A binder for this site on bacteriophage lambda head decoration protein D had to cover aromatic and aliphatic side chains while leaving partners for the hydroxyls, amides, charges and backbone groups among them. All structures and outcomes here were computed rather than measured, so prediction alone decided each comparison.

Target sequence: MTNIVRSPRASVDTTSAQFAQQHAGKILGEDVAAGQPMELRPDGKLWRFAGTANSVFFGIAPRSGRTGQPMTAYGLSTQFRAADQTLTIGKTYFLSDTVGEISDTAGTKDANGSFFAVGTSDLIVTRSFGKVG

Starting minibinder, 90 residues: MKIKDLEPEIDRVAEKRKGKSLDEIFGASSKRNFLLNSLAARVFRKYGVPYNPLFSLMSEENQDLRGEVIKLLFKKLFKIAIEYEEKLNQ

Predicted structure:
């Protein structure tokens, strides 16, 4: 399992934003970085994705945020600049067993993949809020 | 409605891009999701599946189906592009 190197300039692509699954109005339970996968926990807050019991996948963070701040989650069909490394276009990428990371290999928390590389730095989210990977 | 029910139209719209490179089909990387969603809308319309550009106005079932269509469209279009580019390099 190898985590991709997250881009220091991770951002949601403006073109894809109009077609992306979105959910506004949630509050961060911890600090997150732009481009990190998130989960909704039973406390009703967004946390970095960890596969926590009774939590559900809840998209990626469009920007960095601090605990207590509001955050709009971006889910299915979001294109975002994800990587500070060359991705393999056409390859499936996965929620990592490492908290808040994206992996090039299936893991225990995501067997089927949640992202698809459409550019050398870009992923599209392929997993809807609340679905099991 | 399942992804298999939509495959004939998915195949048809992908095949219309035969003979094109990756850049000719998708253009700049920023346009790739736009094309995929535009084609998904066409597929939904063919079979009478309710479609809205805004996900929040679609049922959860149709949101999931849209994601499956987008993945399948990309796989087919990428294959088309790679096969064409391989022929050009012979």
């Amino acid at each position: 399992m190898t985590n991709i190197v997250r881009s220091p300039r991770a951002s949601v692509d403006t073109t894809s934003a109009q077609f992306a699954q979105q959910h506004a109005g949630k509050i961060l339970g911890e600090d997150v970085a732009a481009g990190q996968p998130m989960e909704l926990r039973p406390d009703g807050k967004l946390w970095r994705f960890a596969g926590t019991a009774n939590s559900v996948f809840f998209g990626i963070a469009p920007r960095s945020g601090r605990t207590g701040q509001p955050m709009t989650a971006y889910g299915l069909s979001t294109q975002f600049r994800a990587a500070d490394q060359t991705l393999t276009i056409g390859k499936t990428y996965f929620l990592s067993d490492t908290v808040g990371e994206i992996s090039d290999t299936a893991g225990t928390k995501d067997a089927n993949g949640s992202f698809f590389a459409v550019g050398t730095s870009d992923l599209i989210v392929t997993r809807s809020f609340g679905k099991v990977g | 409605m399942k992804i298999k029910d939509l495959e004939p139209e998915i195949d048809r719209v992908a095949e219309k891009r035969k003979g094109k490179s990756l850049d000719e089909i998708f253009g700049a990387s920023s346009k790739r999701n736009f094309l995929l969603n535009s084609l998904a809308a066409r597929v939904f319309r063919k079979y009478g599946v309710p479609y809205n550009p805004l996900f929040s106005l679609m049922s959860e079932e149709n949101q999931d189906l849209r994601g499956e269509v987008i993945k399948l469209l990309f796989k087919k279009l990428f294959k088309i592009a790679i096969e064409y580019e391989e022929k050009l390099n012979q």

Each step made one or more swaps in the baseline, meaning the best design up to that point. All swaps were in the binder.

Step 1 changed lysine 71 to histidine in helix 4, where the lysine lay against the target's Thr126. Judged against the baseline, the swap conferred greatly diminished predicted binding. No reliable placement of the binder emerged. A short, rigid ring may have been a poor substitute for lysine's flexible chain, although this contact hardly explained so large a loss.

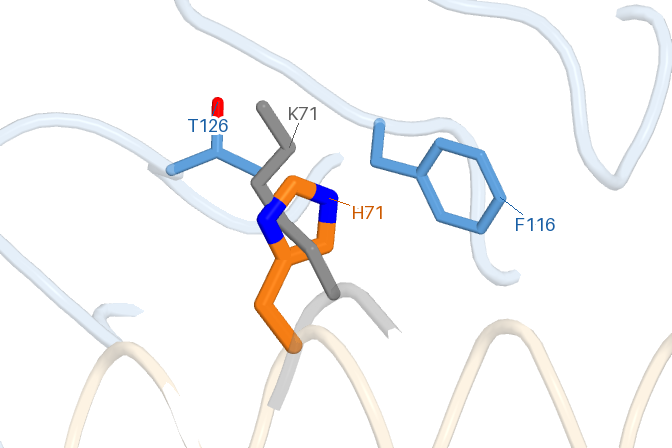
Lysine 71 (gray) to histidine (orange) is shown with target Phe116 and Thr126 (blue). Dashes in these pictures mark polar contacts in a single prediction; the text follows the consensus of the predictions, so the two can differ.

Step 2 changed arginine 66 to lysine and phenylalanine 78 to tyrosine, both in helix 4. The arginine had grazed the target's Phe19, and the phenylalanine had rested on its Ile89 and Gly90. The variant was predicted to engage the target far more strongly and became the baseline. Lys66 lay against target Leu76 and hydrogen-bonded to Ser77 and the Phe19 backbone, while Tyr78 kept the Ile89 contact. The slimmer amine may have fitted where a guanidinium could not, but neither swap was tested alone.

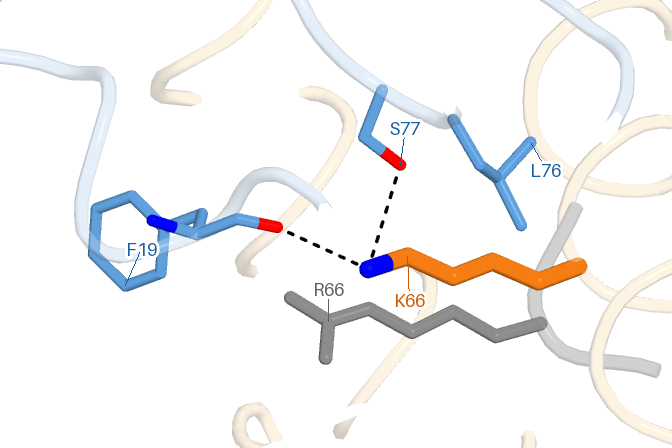
Arginine 66 to lysine is shown with target Phe19, Leu76 and Ser77.

Step 3 changed asparagine 33 to tyrosine and leucine 36 to phenylalanine in helix 3. The asparagine had hydrogen-bonded to the target's Ser16, Ser77 and Gln79 and touched Ile124; the leucine had only brushed its Val118 and Ile124. The pair likely disfavored complex formation severely. The prediction settled on no dependable arrangement, perhaps because the larger rings crowded the target's strands.

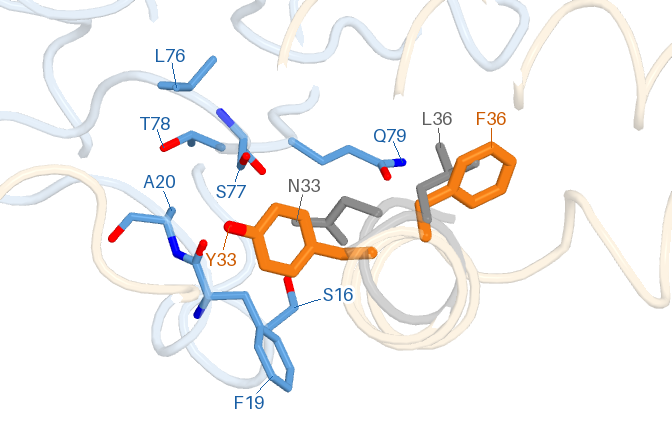
Asparagine 33 to tyrosine and leucine 36 to phenylalanine are overlaid on the earlier pose, near target Ser16, Ser77 and Gln79.

Step 4 changed asparagine 37 to methionine in helix 3. The asparagine had touched the target's Phe19 and hydrogen-bonded to its Ser77. Relative to the baseline, the swap conferred improved predicted binding and was carried forward. Met37 lay across target Phe19, Ala20 and Ser77, and binder Lys31 gained a salt bridge to target Asp13. Broader nonpolar coverage plausibly outweighed the lost hydrogen bond.

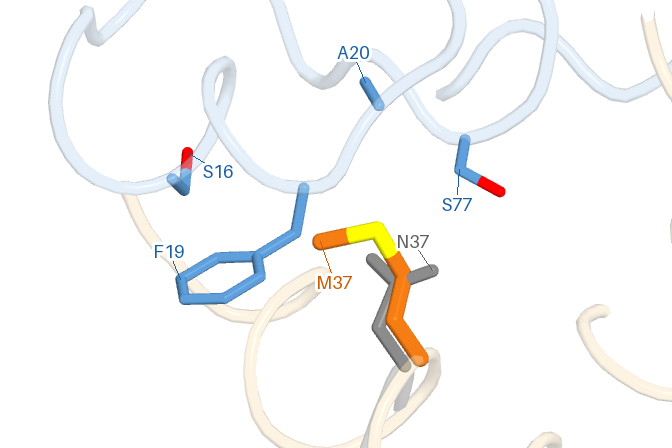
Asparagine 37 to methionine is shown with target Phe19, Ala20 and Ser77.

Step 5 changed asparagine 33 to valine and, in a loop, serine 56 to glutamate. The asparagine had hydrogen-bonded to the target's Ser77 and Gln79, and the serine, through a backbone hydrogen bond, to its Gln21. In the model, the variant engaged the target far less strongly than the baseline did. Val33 touched target Ser16, Ser77 and Ile124 without hydrogen bonding, and Glu56 found no stable partner. The binder shifted, and its Ser30 and Arg32 lost their bonds to target Gln79, suggesting that polar anchoring had failed.

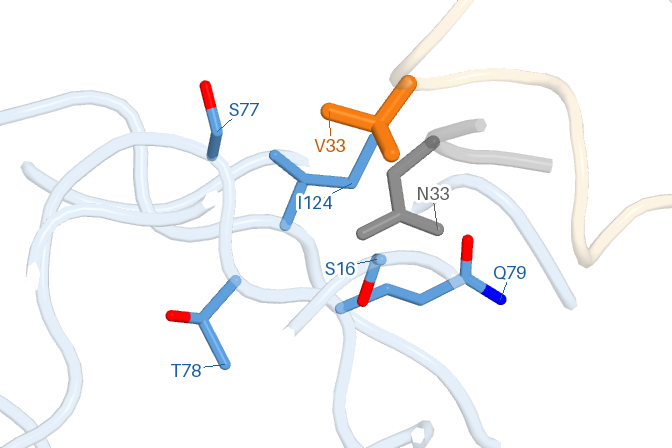
Asparagine 33 to valine is shown with target Ser16, Ser77, Gln79 and Ile124.

Step 6 changed asparagine 33 to aspartate, phenylalanine 34 to histidine in helix 3, and leucine 57 to tyrosine in a loop. Only the asparagine had held the target steadily, at Ser77, Gln79 and Ile124. The combination likely disfavored complex formation. Asp33 hydrogen-bonded to target Ser16 and Gln79 but no longer to the Ser77 backbone; His34 skimmed target Ser16, and Tyr57 made no lasting contact. Losing the amide's donor group was one possible cause.

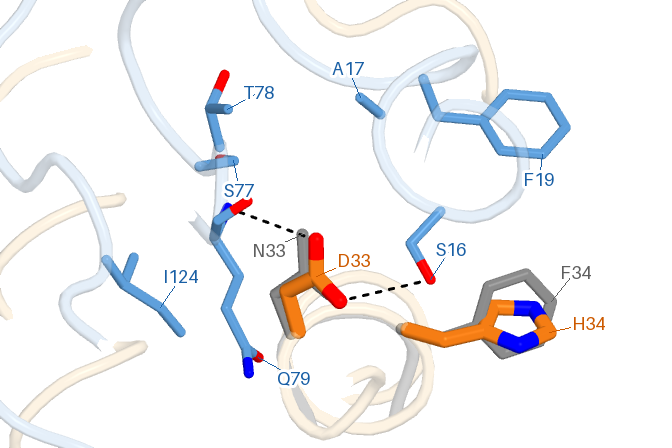
Asparagine 33 to aspartate and phenylalanine 34 to histidine are shown with target Ser16, Phe19, Ser77 and Gln79.

Step 7 changed methionine 37 to asparagine and, in a loop, leucine 54 to asparagine and phenylalanine 55 to leucine. The methionine had covered the target's Phe19, Ala20 and Ser77, while neither loop residue had a steady contact in this baseline. Together the swaps conferred improved predicted binding, and all were kept. Asn37 regained its bond to target Ser77, Asn54 stayed out of contact, and Leu55 settled against target Ala20, Gln21 and Leu76. Binder Ser56 gained a hydrogen bond to target Gln21. Because methionine had earlier outperformed asparagine, the loop swaps seemed the likelier source of the gain, perhaps by covering Ala20 from another position.

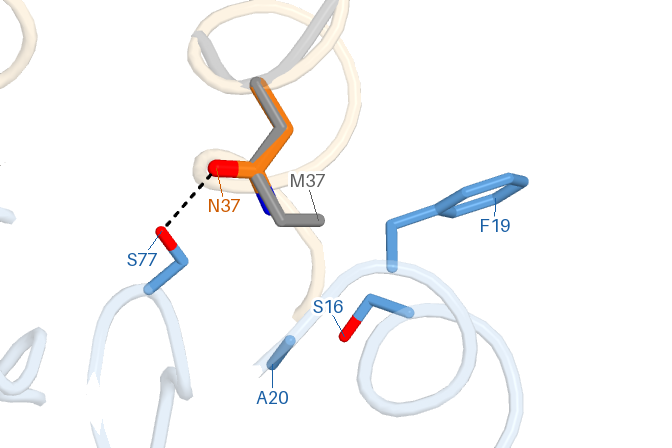
Methionine 37 to asparagine is shown with target Phe19, Ala20 and Ser77.

Step 8 changed asparagine 37 to aspartate, replacing an amide that touched the target's Phe19 and bonded to its Ser77. The variant was predicted to engage the target about as strongly as the baseline did and was not kept. Asp37 lost the Phe19 contact but retained the hydrogen bond, presumably because either side chain could accept one from a hydroxyl.

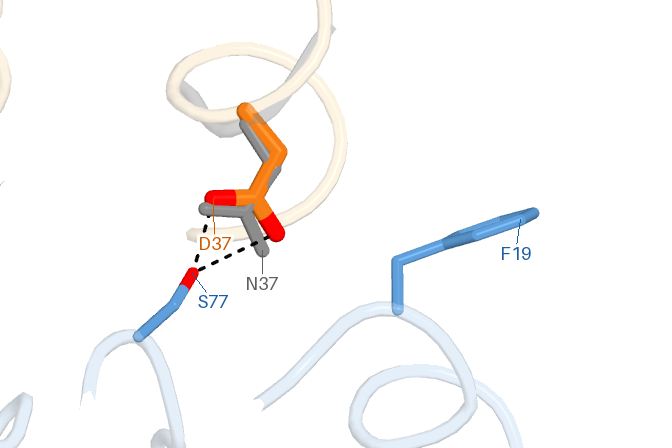
Asparagine 37 to aspartate is shown with target Phe19 and Ser77.

Step 9 changed isoleucine 70 to tyrosine and tyrosine 78 to leucine in helix 4. The isoleucine had rested on the target's Ser77 and Ile124, and the tyrosine on its Ile89. These swaps likely disfavored complex formation. Tyr70 additionally reached target Phe116 and Leu78 still met Ile89, but binder Asn37 and Ser56 lost their hydrogen bonds to the target. Extra bulk at position 70 may have disturbed the fit, though the smaller residue at 78 could also have contributed.

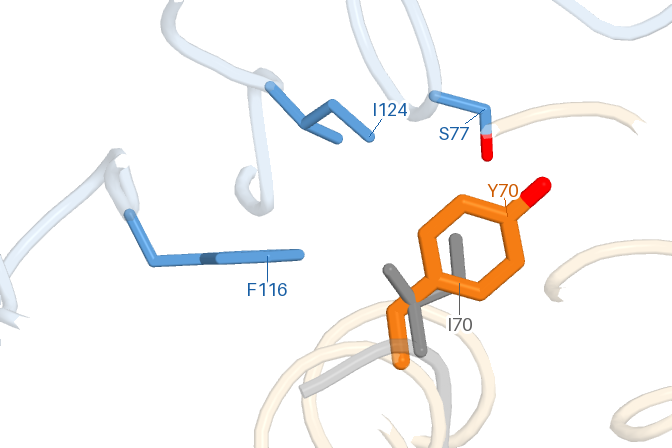
Isoleucine 70 to tyrosine is shown with target Ser77, Phe116 and Ile124.

Step 10 changed phenylalanine 74 to histidine in helix 4, where the ring sat on the target's Ile89, Phe116 and Val118. The swap conferred essentially no change in predicted binding, and the baseline stood. His74 kept the latter two contacts, while binder Arg32 gained a salt bridge to target Asp122. A smaller flat ring apparently covered enough of this hydrophobic patch.

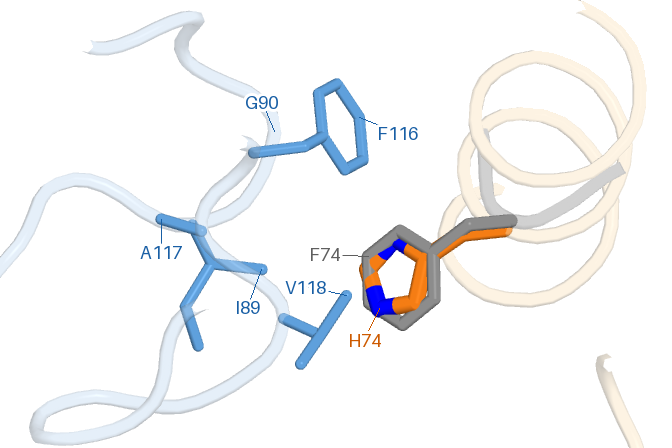
Phenylalanine 74 to histidine is shown with target Ile89, Phe116 and Val118.

Step 11 changed serine 30 to valine in a loop, where the serine hydrogen-bonded to the target's Asp13 and Gln79. The modelled variant engaged the target about as strongly as the baseline did and was set aside. Val30 lay against target Asp13 and Thr15, and binder Arg32 paired with target Asp122. These contacts may have offset the lost bonds.

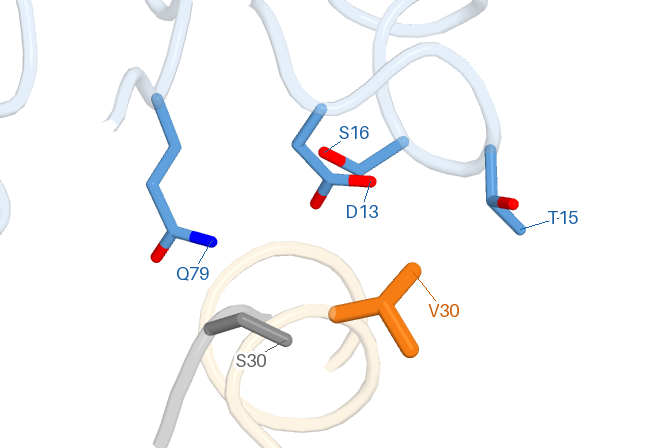
Serine 30 to valine is shown with target Asp13, Thr15 and Gln79, with the old binder overlaid on the new pose.

Step 12 changed phenylalanine 74 to tyrosine, again at the target's Ile89, Phe116 and Val118. The swap likely disfavored complex formation. Tyr74 kept those contacts and even hydrogen-bonded to the Val118 backbone, but binder Ser30 and Lys31 lost target contacts. Similar losses had been harmless with histidine, so the ring's added length or the cost of desolvating its hydroxyl seemed a better explanation.

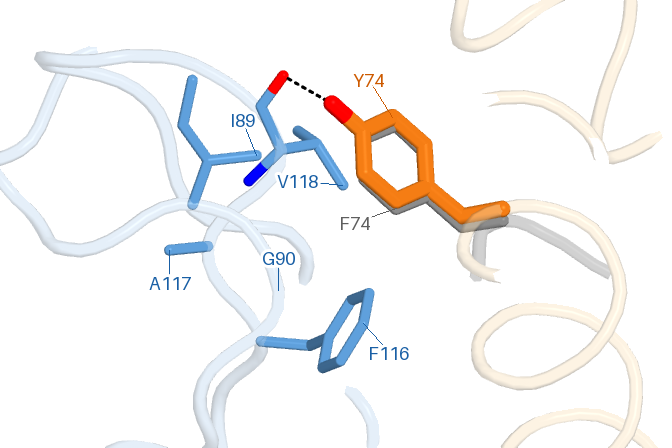
Phenylalanine 74 to tyrosine is shown with target Ile89, Phe116 and Val118.

Step 13 changed arginine 32 to tyrosine in helix 3, serine 56 to lysine, and glutamate 60 to isoleucine in helix 4. The arginine had hydrogen-bonded to the target's Gln79 and Val118, the serine to its Gln21, and the glutamate had formed a salt bridge with its Lys131. Against the baseline, the swaps conferred sharply diminished predicted binding. No credible pose remained, probably because polar anchors on both sides of the site were altered at once.

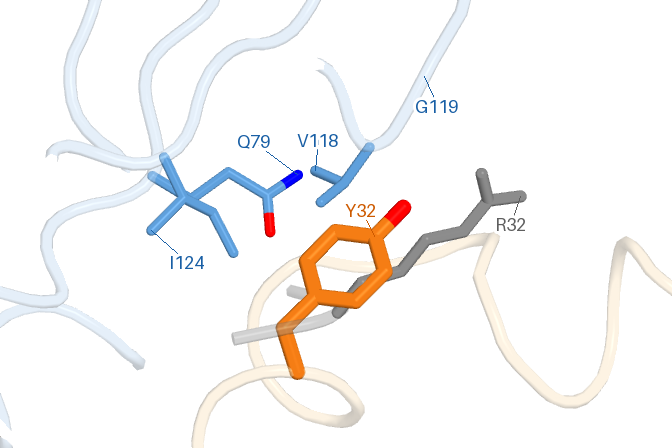
Arginine 32 to tyrosine is overlaid on the earlier pose, near target Gln79, Val118 and Ile124.

Step 14 changed serine 56 to threonine and glycine 67 to leucine in helix 4. The serine had bonded to the target's Gln21, while the glycine made only glancing contact with its Leu76 and Thr126. The variant was predicted to engage the target less strongly than the baseline did. Leu67 pressed against target Leu76 and Ser77, Thr56 had no steady partner, and binder Asn37 lost its bond to target Ser77. Either added bulk beside the helix or the missing Gln21 bond could have been responsible.

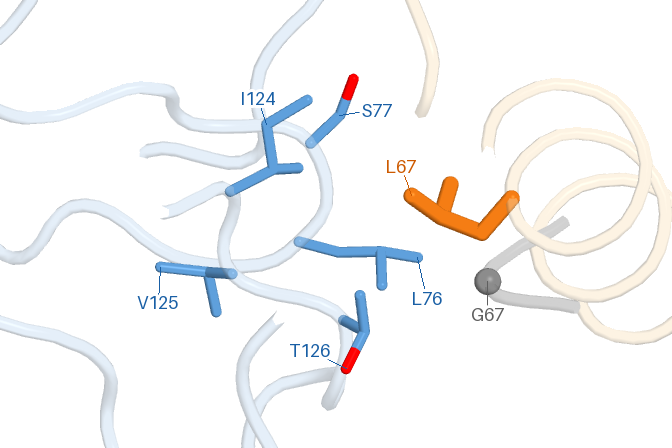
Glycine 67 to leucine is shown with target Leu76, Ser77 and Thr126.

Step 15 changed leucine 55 to glutamine, serine 56 to threonine and tyrosine 78 to phenylalanine. The old residues had respectively covered the target's Ala20, Gln21 and Leu76, bonded to its Gln21, and touched its Ile89. The combination likely disfavored complex formation to a large degree. Gln55 hydrogen-bonded to the backbone of target Phe19 and Leu76, Thr56 only grazed Gln21, and Phe78 stayed on Ile89. Binder Glu60 and Asp64 both lost their salt bridges to target Lys131, suggesting that a reseated loop had disturbed the start of helix 4.

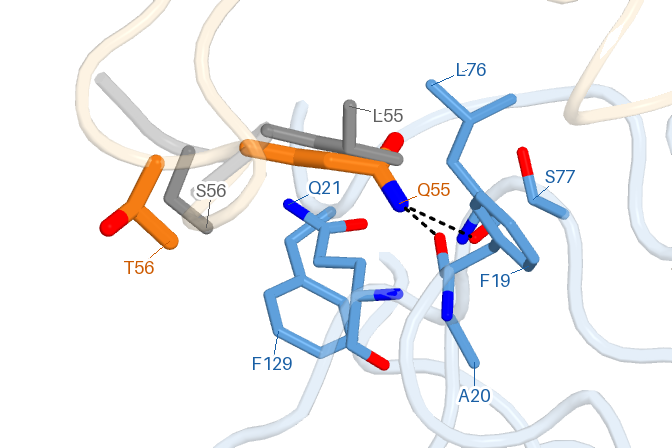
Leucine 55 to glutamine and serine 56 to threonine are shown with target Phe19, Ala20, Gln21 and Leu76.

Step 16 changed serine 30 to histidine, replacing the residue that bonded to the target's Asp13 and Gln79. The swap conferred no appreciable change in predicted binding and was not adopted. His30 lay against target Asp13 and kept the backbone bond to Gln79. As with valine, the serine hydroxyl appeared dispensable.

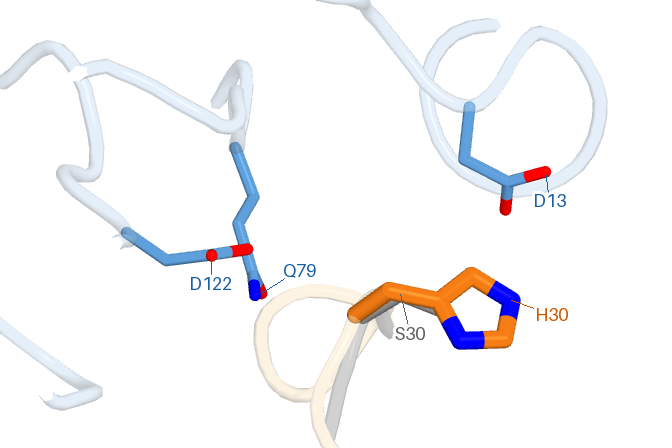
Serine 30 to histidine is shown with target Asp13, Gln79 and Asp122.

Step 17 changed serine 56 to leucine and glutamate 60 to aspartate, whose old side chains had paired with the target's Gln21 and Lys131, respectively. The variant was predicted to engage the target far less strongly than the baseline did. Leu56 held no steady contact, Asp60 scarcely reached target Lys131, and binder Leu55 left target Ala20. Leucine had no hydroxyl to offer, and aspartate kept the charge but probably lacked the reach.

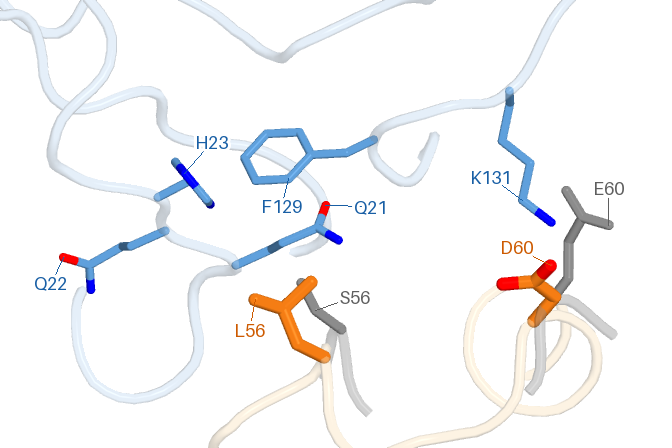
Serine 56 to leucine and glutamate 60 to aspartate are shown with target Gln21 and Lys131.

The best design was the baseline established in step 7, with a confidently modelled interface and far stronger predicted binding than the start. It carried leucine 54 to asparagine, phenylalanine 55 to leucine, arginine 66 to lysine and phenylalanine 78 to tyrosine.

Final sequence: MKIKDLEPEIDRVAEKRKGKSLDEIFGASSKRNFLLNSLAARVFRKYGVPYNPNLSLMSEENQDLKGEVIKLLFKKLYKIAIEYEEKLNQ

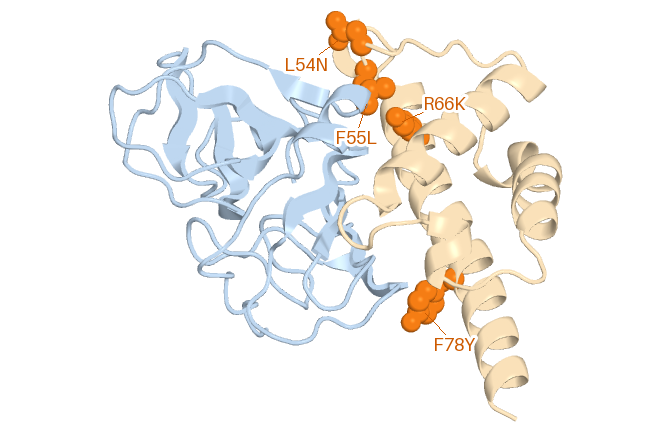
The final complex is shown with the target in pale blue, the binder in pale orange and side chains differing from the start as orange spheres.

Overall, the predictions favored polar anchors set around closely fitted nonpolar contacts. The anchors were binder Arg32 at target Gln79 and Val118, Asn33 at Ser77 and Gln79, Lys66 at Ser77, Ser56 at Gln21, and Glu60 and Asp64 at Lys131. These appeared to call for a compact amide at 33, a small hydroxyl at 56 and a long acid at 60. Every variant altering those three positions fared worse, although always alongside other swaps.

For packing, the predictions favored binder Leu55 against target Ala20 and Leu76, Ile70 against Ile124, Tyr78 against Ile89, and phenylalanine or histidine at 74 over Phe116 and Val118. Binder position 30 was permissive, and position 37 accepted asparagine, aspartate or methionine in the backgrounds tried. The clearest swaps to avoid were histidine in place of Lys71 and tyrosine at 74, each detrimental alone. Added bulk at 33, 36, 67 or 70 was also suspect, and a new contact was no guarantee of better predicted binding when established ones were lost.